Mutating a minibinder against phosphohistidine phosphatase

The target is phosphohistidine phosphatase: MKRLILVRHGKSSWNNNLPDHKRPLKKRAYNDAKIVINAFKHFYESGASFRTSYAVRAHETAKLFKEALNVPEQDFKVLEELYTFNQNDLLSVIKSSSDKIGKLIVFGHNPAMTILVNSLGDKKIENLPTTGLCVIDFEEDSWEDLRNGKTILTLFPKNLR

The starting minibinder is: MEELKKEYKEIDDSGNPEEALKLAINFIKKMGKEFEEEEEDVEEALKFVRGRLKKFLKEGKNGYKKFLKKLLFLVVSDLV

Predicted complex (target, then binder):
């Protein structure tokens, strides 16, 4: 069994003077993260491996989860390969994960996130919103072999406020 | 994504930078309304697109339609 948790980064500001990967979170993204984390921690089981895009907005979102859930540094990694908008790139990174990992939480970007929720899980969503979280369980024992997962949880800030 | 592909075609068929920009702005507004995004966030995205296209044209670079479509993809992907 494998558990995949997909998290889209928080709402971010636009600035003509910053490259995309450096765009920072908006103030409300911190409040949305708090709300989603508070709901998620009732479900969360320790020992998940955290992987985040290196884009500032994703990395900062991931750190909010890491701190609130007391995730050890050894379980938290920043991956340049997760800075992608393409679902095939994102899936390739997930499938490359060590099979010693049973629970993987990934912080990344749309449209890749929404497309993977719909292609990997059994429940369709119109959009994974910023700071949105989706848990998908798989019966496979290898990340390489992921197929036809079961969507067991969605947490969207708008629905929790 | 389907709506975005249709918008790309309209931008490709436009005749000048001002017309192409108007199409992109209207699309961003449409997406903001459809997904009930905050007015402040939509306006910030519009300012970003206007500023980046203005800079691109001022620098005399070729291919403003391709550039604008890349901006539109980035903004829409992150806005909604």
């Amino acid at each position: 069994m494998k558990r995949l948790i997909l998290v889209r980064h928080g709402k971010s500001s636009w600035n003509n003077n910053l490259p995309d990967h450096k765009r920072p979170l908006k103030k409300r993204a911190y409040n949305d993260a708090k709300i989603v984390i508070n709901a998620f921690k009732h479900f969360y089981e320790s020992g998940a491996s955290f992987r985040t895009s290196y884009a500032v907005r994703a990395h900062e979102t991931a750190k909010l989860f890491k701190e609130a859930l007391n995730v050890p540094e050894q379980d938290f990694k920043v991956l340049e390969e997760l800075y992608t908008f393409n679902q095939n790139d994102l899936l390739s990174v997930i499938k490359s994960s060590s099979d010693k990992i049973g629970k993987l939480i990934v912080f990344g970007h749309n449209p890749a996130m929404t497309i993977l929720v719909n292609s990997l899980g059994d429940k369709k969503i119109e959009n994974l919103p910023t700071t949105g979280l989706c848990v998908i369980d798989f019966e496979e024992d290898s990340w390489e072999d992921l197929r036809n997962g079961k969507t067991i949880l969605t947490l969207f800030p708008k629905n929790l406020r | 994504m389907e709506e975005l592909k249709k918008e790309y075609k309209e931008i490709d068929d436009s005749g000048n930078p001002e017309e192409a920009l108007k199409l992109a702005i209207n699309f961003i507004k449409k997406m903001g309304k459809e997904f009930e995004e905050e007015e402040e966030d939509v306006e910030e995205a519009l300012k970003f697109v206007r500023g980046r296209l203005k800079k691109f044209l001022k620098e005399g670079k070729n291919g403003y339609k391709k550039f604008l479509k890349k901006l539109l993809f980035l903004v829409v992907s992150d806005l909604v």

Every structure and binding outcome here is a computed prediction, not a measurement.

Round 1 makes the binder mutations F35Y, F48L and L74H. On the target, F35 rests against E126 and N127, F48 against W14 and N16, and L74 against W14, D20 and F85. Grafting these onto the starting design greatly loosens its predicted grip. No reliable bound arrangement emerges. A polar histidine may sit poorly between the target's rings, but the three effects cannot be separated.

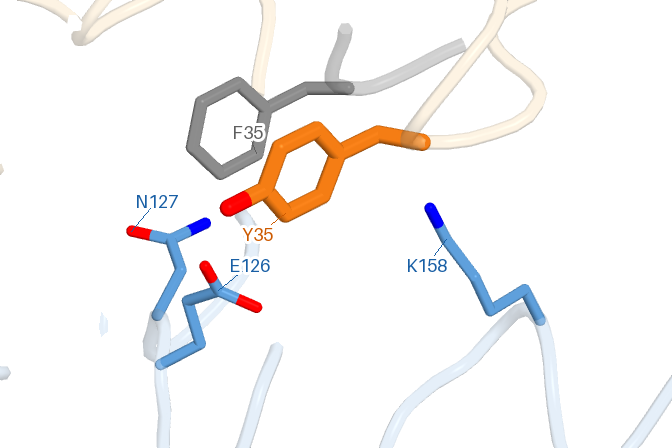
F35Y near target E126, N127 and K158, with the old side chain gray, the new one orange and target residues blue. In every panel, a dashed line is a polar contact in that particular model; some don't hold up in repeat predictions, and the text doesn't count them.

Round 2 tries F48V, R52K and F73E. Binder F48 touches target W14 and N16, R52 hydrogen bonds to the target backbone at N16 and L18, and F73 lies against target F85 and P111. If we introduce all three, predicted binding is looser. V48 keeps only target W14, K52 loses the hydrogen bonds, and E73 finds no lasting partner. Binder D78 also loses target H9 and R57, though it gains a hydrogen bond to W14. Giving up two aromatic rings probably costs useful packing.

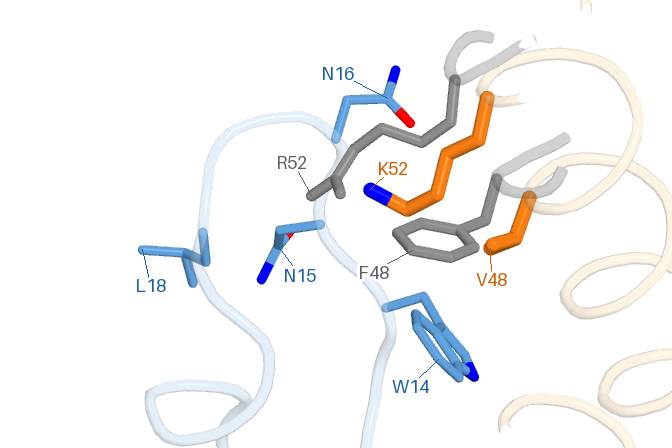
R52K and F48V with target W14, N15, N16 and L18.

Round 3 tests L74K alone, replacing the leucine that meets target W14, D20 and F85. Compared with the starting design, the prediction is worse. The lysine forms a salt bridge with target D20, but neither it nor binder F73 now packs against target F85. The charge pair apparently cannot repay the lost hydrophobic contact.

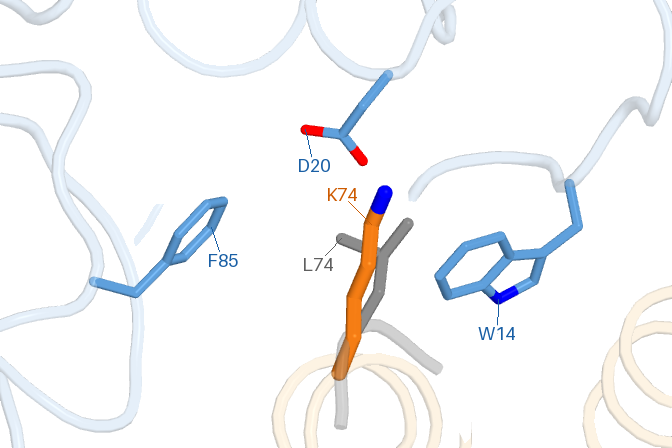
L74K among target W14, D20 and F85.

Round 4 pairs F48Y with V80I. F48 leans on target W14 and N16, while the backbone of V80 hydrogen bonds to target R8 and N127. The predicted call is enhanced binding, making this the best design so far. Y48 still touches target W14, I80 keeps the backbone bonds, and binder R52 loses its bond to target L18. These contacts do not explain the gain.

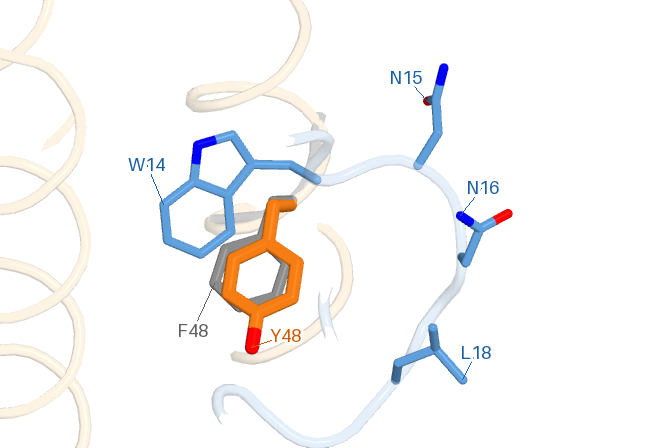
F48Y beside target W14, N15, N16 and L18.

Round 5 adds E36D and E44L to that design. E36 forms a salt bridge with target K158. E44 forms another with target K26, and both packs against target W14 and bonds to its backbone. This form is predicted to perform far worse than the best design so far. It has no dependable placement, perhaps because leucine cannot replace the polar links of E44, though the shorter D36 may contribute.

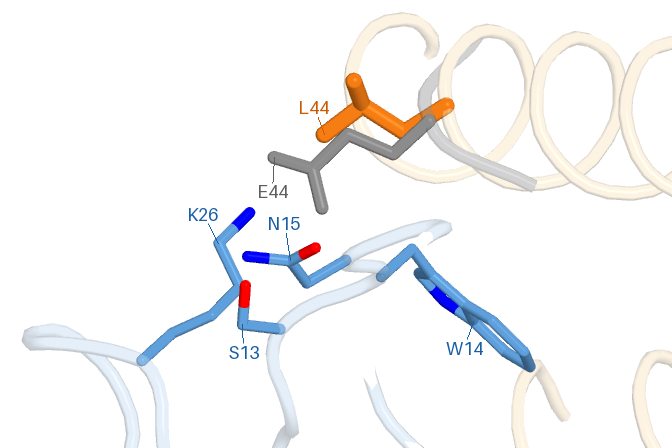
E44L with target S13, W14, N15 and K26.

Round 6 makes K65R, at a position in the binder's fourth helix with no lasting target contact. The predicted consequence is that binding holds about steady. Arginine finds no partner either, which probably explains why, and the lysine stays.

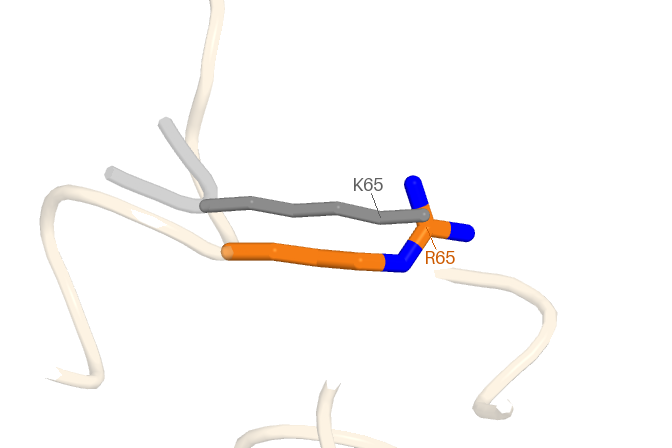
K65R, with no target residue close enough to draw.

Round 7 combines E36I, A45G and I80N. E36 pairs with target K158, A45 grazes target W14, and the I80 backbone bonds to target R8 and N127. Grafting them onto the best design so far sharply weakens its modelled grip. The binder's position becomes uncertain. The missing charge could matter, as could glycine's tendency to destabilize a helix.

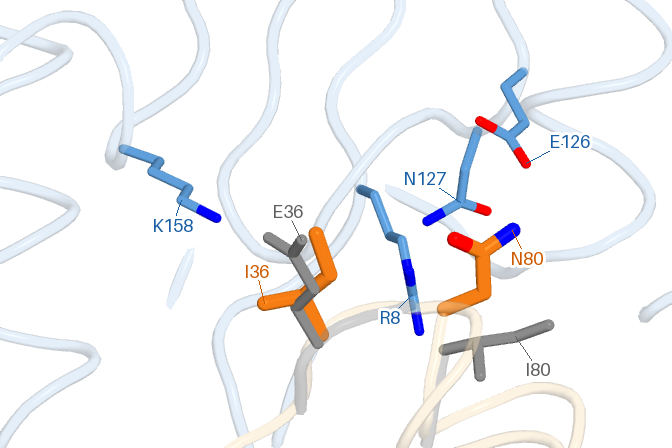
I80N and E36I laid onto the earlier design's pose, near target R8, E126, N127 and K158.

Round 8 brings E37A, E44S and S77Y. E37 pairs with target K11, E44 engages target W14 and K26, and the S77 backbone bonds to target R8. If we introduce these, we see tighter predicted binding, and all three carry forward. A37 has no steady contact, S44 still touches target W14, and Y77 keeps the backbone bond while reaching target P111. Binder A45 and Y48 settle against target W14 and N17 respectively, binder E38 replaces D41 as the partner of target R28, and binder E34 no longer sits near the like-charged target E126. Added packing may outweigh the lost salt bridges, but no single mutation can take the credit.

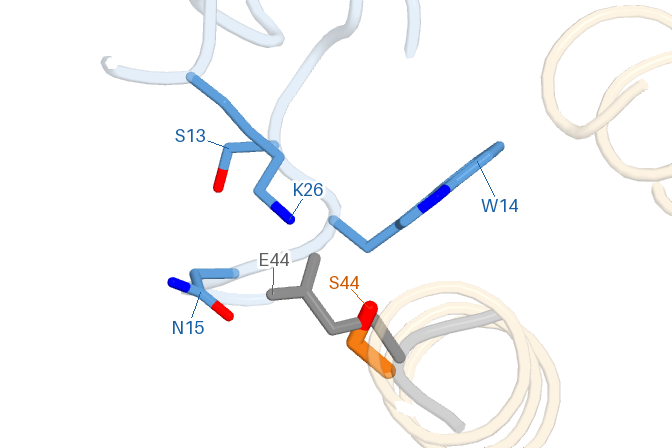
E44S beside target S13, W14, N15 and K26.

Round 9 tries F35A and V75K. F35 now only brushes target E126, while V75 sits against target W14. Set against the best design so far, the prediction is far worse. The binder shifts, K75 merely skims target D20, and binder Y48 loses target N17, L18 and R23. A charge is probably a poor substitute for valine beside the tryptophan, although removing the F35 ring may also hurt.

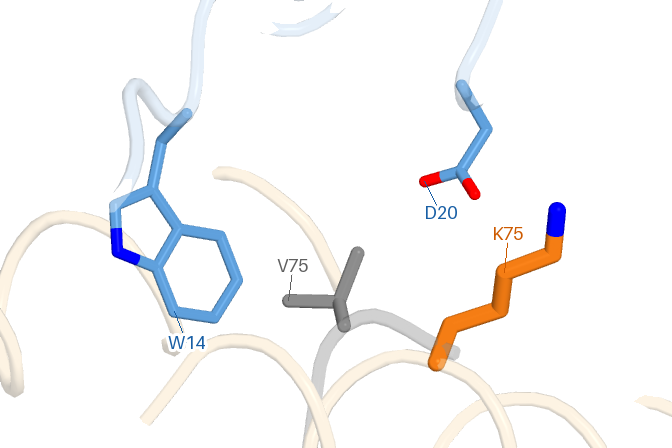
V75K with target W14 and D20.

Round 10 introduces D41Y, A45F and I80F. D41 forms salt bridges with target K11 and K26, A45 touches target W14, and the I80 backbone bonds to target R8 and N127. The predicted call is greatly reduced binding. Y41 hydrogen bonds to target K11 without either salt bridge, F45 stays on target W14, and both F80 and binder Y77 lose their backbone bonds. Lost charge pairing and extra bulk are both plausible causes.

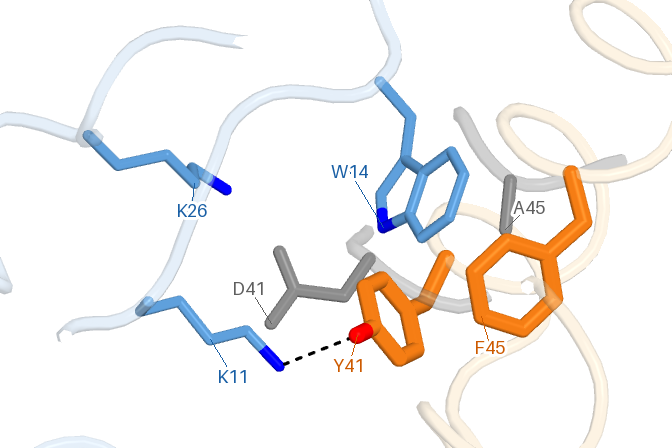
D41Y and A45F near target K11, W14 and K26.

Round 11 tests R52W alone. The arginine now lies against target N17 and hydrogen bonds to it. The tryptophan form is predicted to perform far worse than the best design so far. W52 bonds to the target backbone at N16 and L18 and touches target L18 and P19. Meanwhile binder Y48 loses target N17, and binder I80 loses its bond to target N127. The new contacts seem to come at the expense of the wider fit.

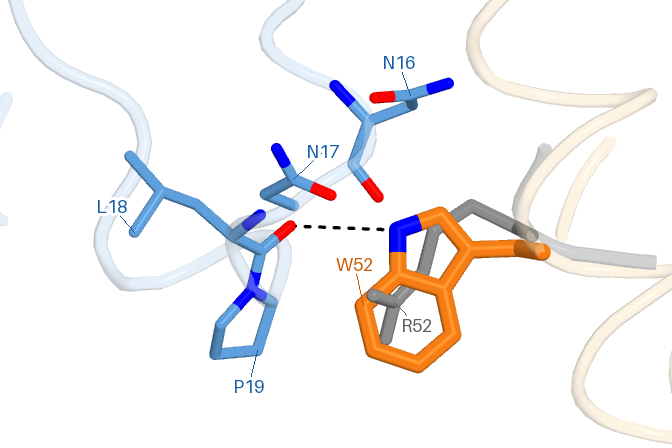
R52W along target N16, N17, L18 and P19.

Round 12 makes D41E, S44F and I80S. D41 pairs with target K11 and K26, S44 touches target W14, and the I80 backbone holds target R8 and N127. The computed consequence is that binding worsens greatly. No trustworthy complex results. Phenylalanine might crowd target W14, but its effect is not isolated.

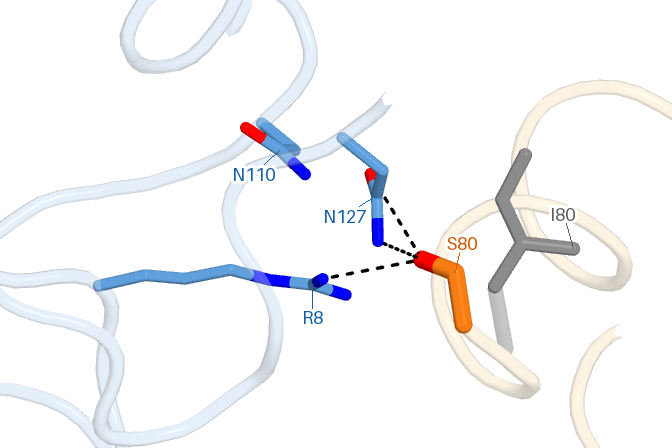
I80S with target R8, N110 and N127.

Round 13 turns to D78W. The aspartate forms salt bridges with target R23 and R57, touches target W14, sits near the like-charged target D20, and bonds through its backbone to target R8. Grafting in tryptophan drastically loosens the predicted grip. The binder has no convincing placement, most likely because a large neutral ring cannot stand in for a compact acid beside two arginines.

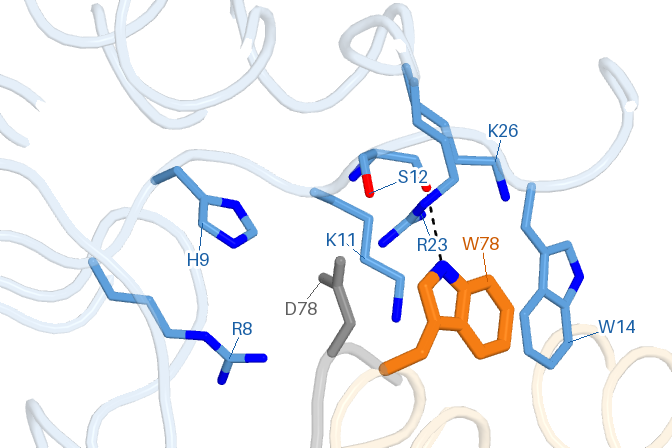
D78W amid target R8, H9, K11, W14 and R23.

Round 14 tests L74I, where the leucine rests on target D20 and F85. If we make this swap, predicted binding tightens, giving a new best design so far. I74 touches the same residues, so the contacts leave the gain unexplained. Its different branching may simply fit better while staying hydrophobic, unlike the lysine tried earlier.

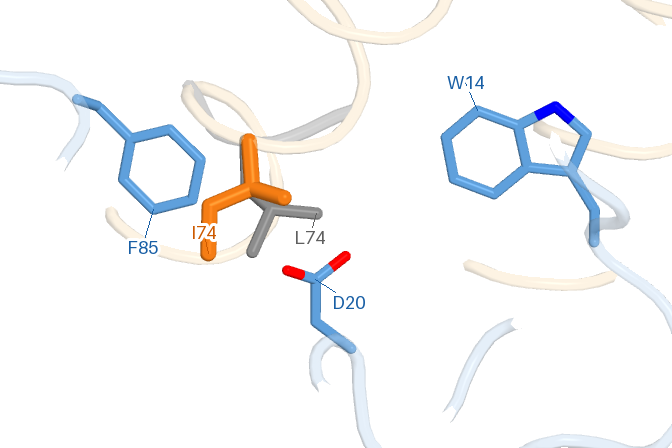
L74I among target W14, D20 and F85.

Round 15 pairs G51Y with K55S. The G51 backbone hydrogen bonds to target N17, which K55 only grazes. Relative to the best design so far, the prediction is worse. Y51 leans on target N17 without that bond, and binder R52 loses its hold on the same residue, while S55 still just brushes it. The ring plausibly obstructs a close approach to this target loop.

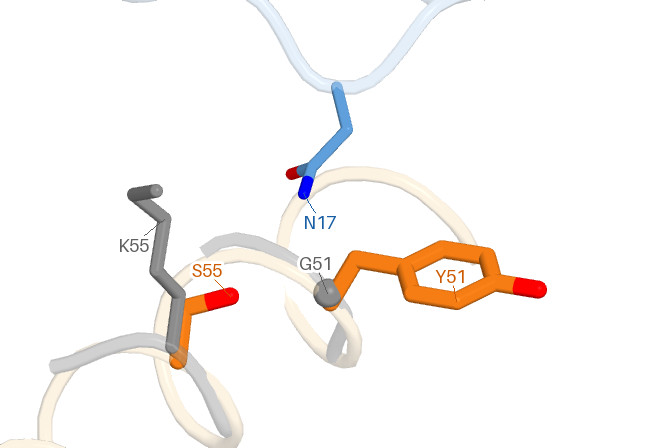
G51Y and K55S beside target N17.

Round 16 combines I74M, D78Y and L79W. I74 meets target D20 and F85, D78 pairs with target R23 and R57, and L79 lightly touches target R8, K11 and W14. The predicted call is much weaker binding. The complex cannot be modelled with confidence. Losing the aspartate could be enough, as D78W suggests, though the other mutations may add to the damage.

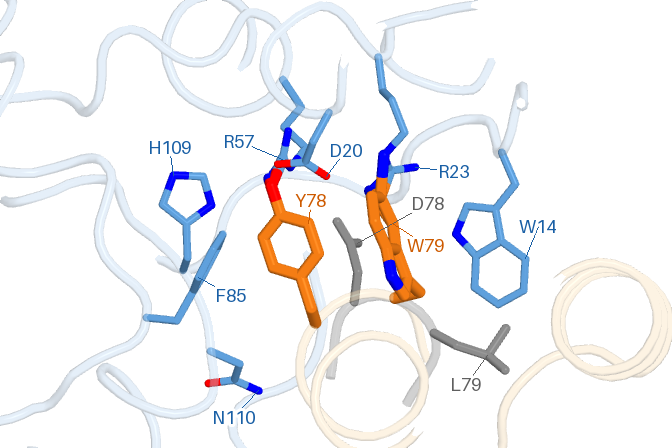
D78Y and L79W near target W14, D20, R23, R57 and F85.

Round 17 tries D41Y, S44L and Y77V. D41 pairs with target K11 and K26, S44 touches target W14, and Y77 engages target R8 and P111. This form is expected to perform far worse than the best design so far. Its binding position is unresolved. Removing an acid, enlarging position 44 and dropping a ring could each contribute.

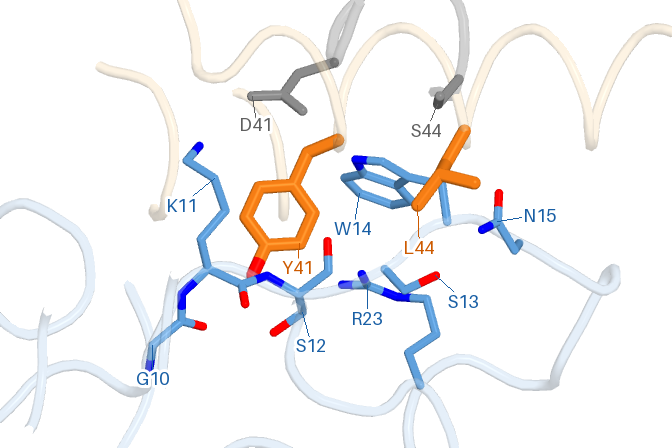
D41Y and S44L laid onto the earlier design's pose, near target K11, S13, W14 and R23.

The best design overall comes from round 14. It carries E37A, E44S, F48Y, L74I, S77Y and V80I, and is predicted to bind far better than the start, with a confidently modelled interface.

Its sequence is: MEELKKEYKEIDDSGNPEEALKLAINFIKKMGKEFEAEEEDVESALKYVRGRLKKFLKEGKNGYKKFLKKLLFIVVYDLI

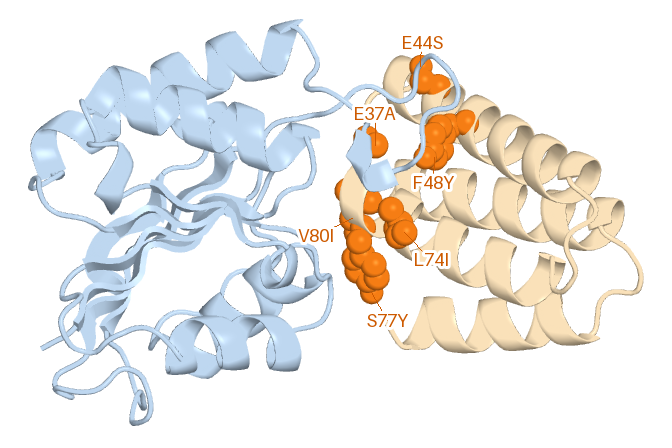
The whole final complex, with the target pale blue, the binder pale orange and side chains that differ from the start as orange spheres.

The predictions favor a binder whose third and fourth helices pack around target W14 and offer acids to the nearby positive charges. The clearest case is binder D78, facing target R23 and R57. Binder D41, facing target K11 and K26, also looks worth keeping, though it changes only alongside other mutations. Target F85 and P111 favor hydrophobic or aromatic partners, supplied by binder F73, I74 and Y77, with isoleucine preferred over leucine at 74.

Around target W14, the favored design has small side chains at binder positions 44 and 45, tyrosine at 48 and valine at 75, while binder G51 and R52 hydrogen bond to target N17. The predictions argue directly against lysine at binder position 74 and tryptophan at 52 or 78. On the weaker evidence of combined mutations, they also discourage charges at 73 or 75 and large hydrophobic or aromatic side chains at 41, 44, 45 or 51.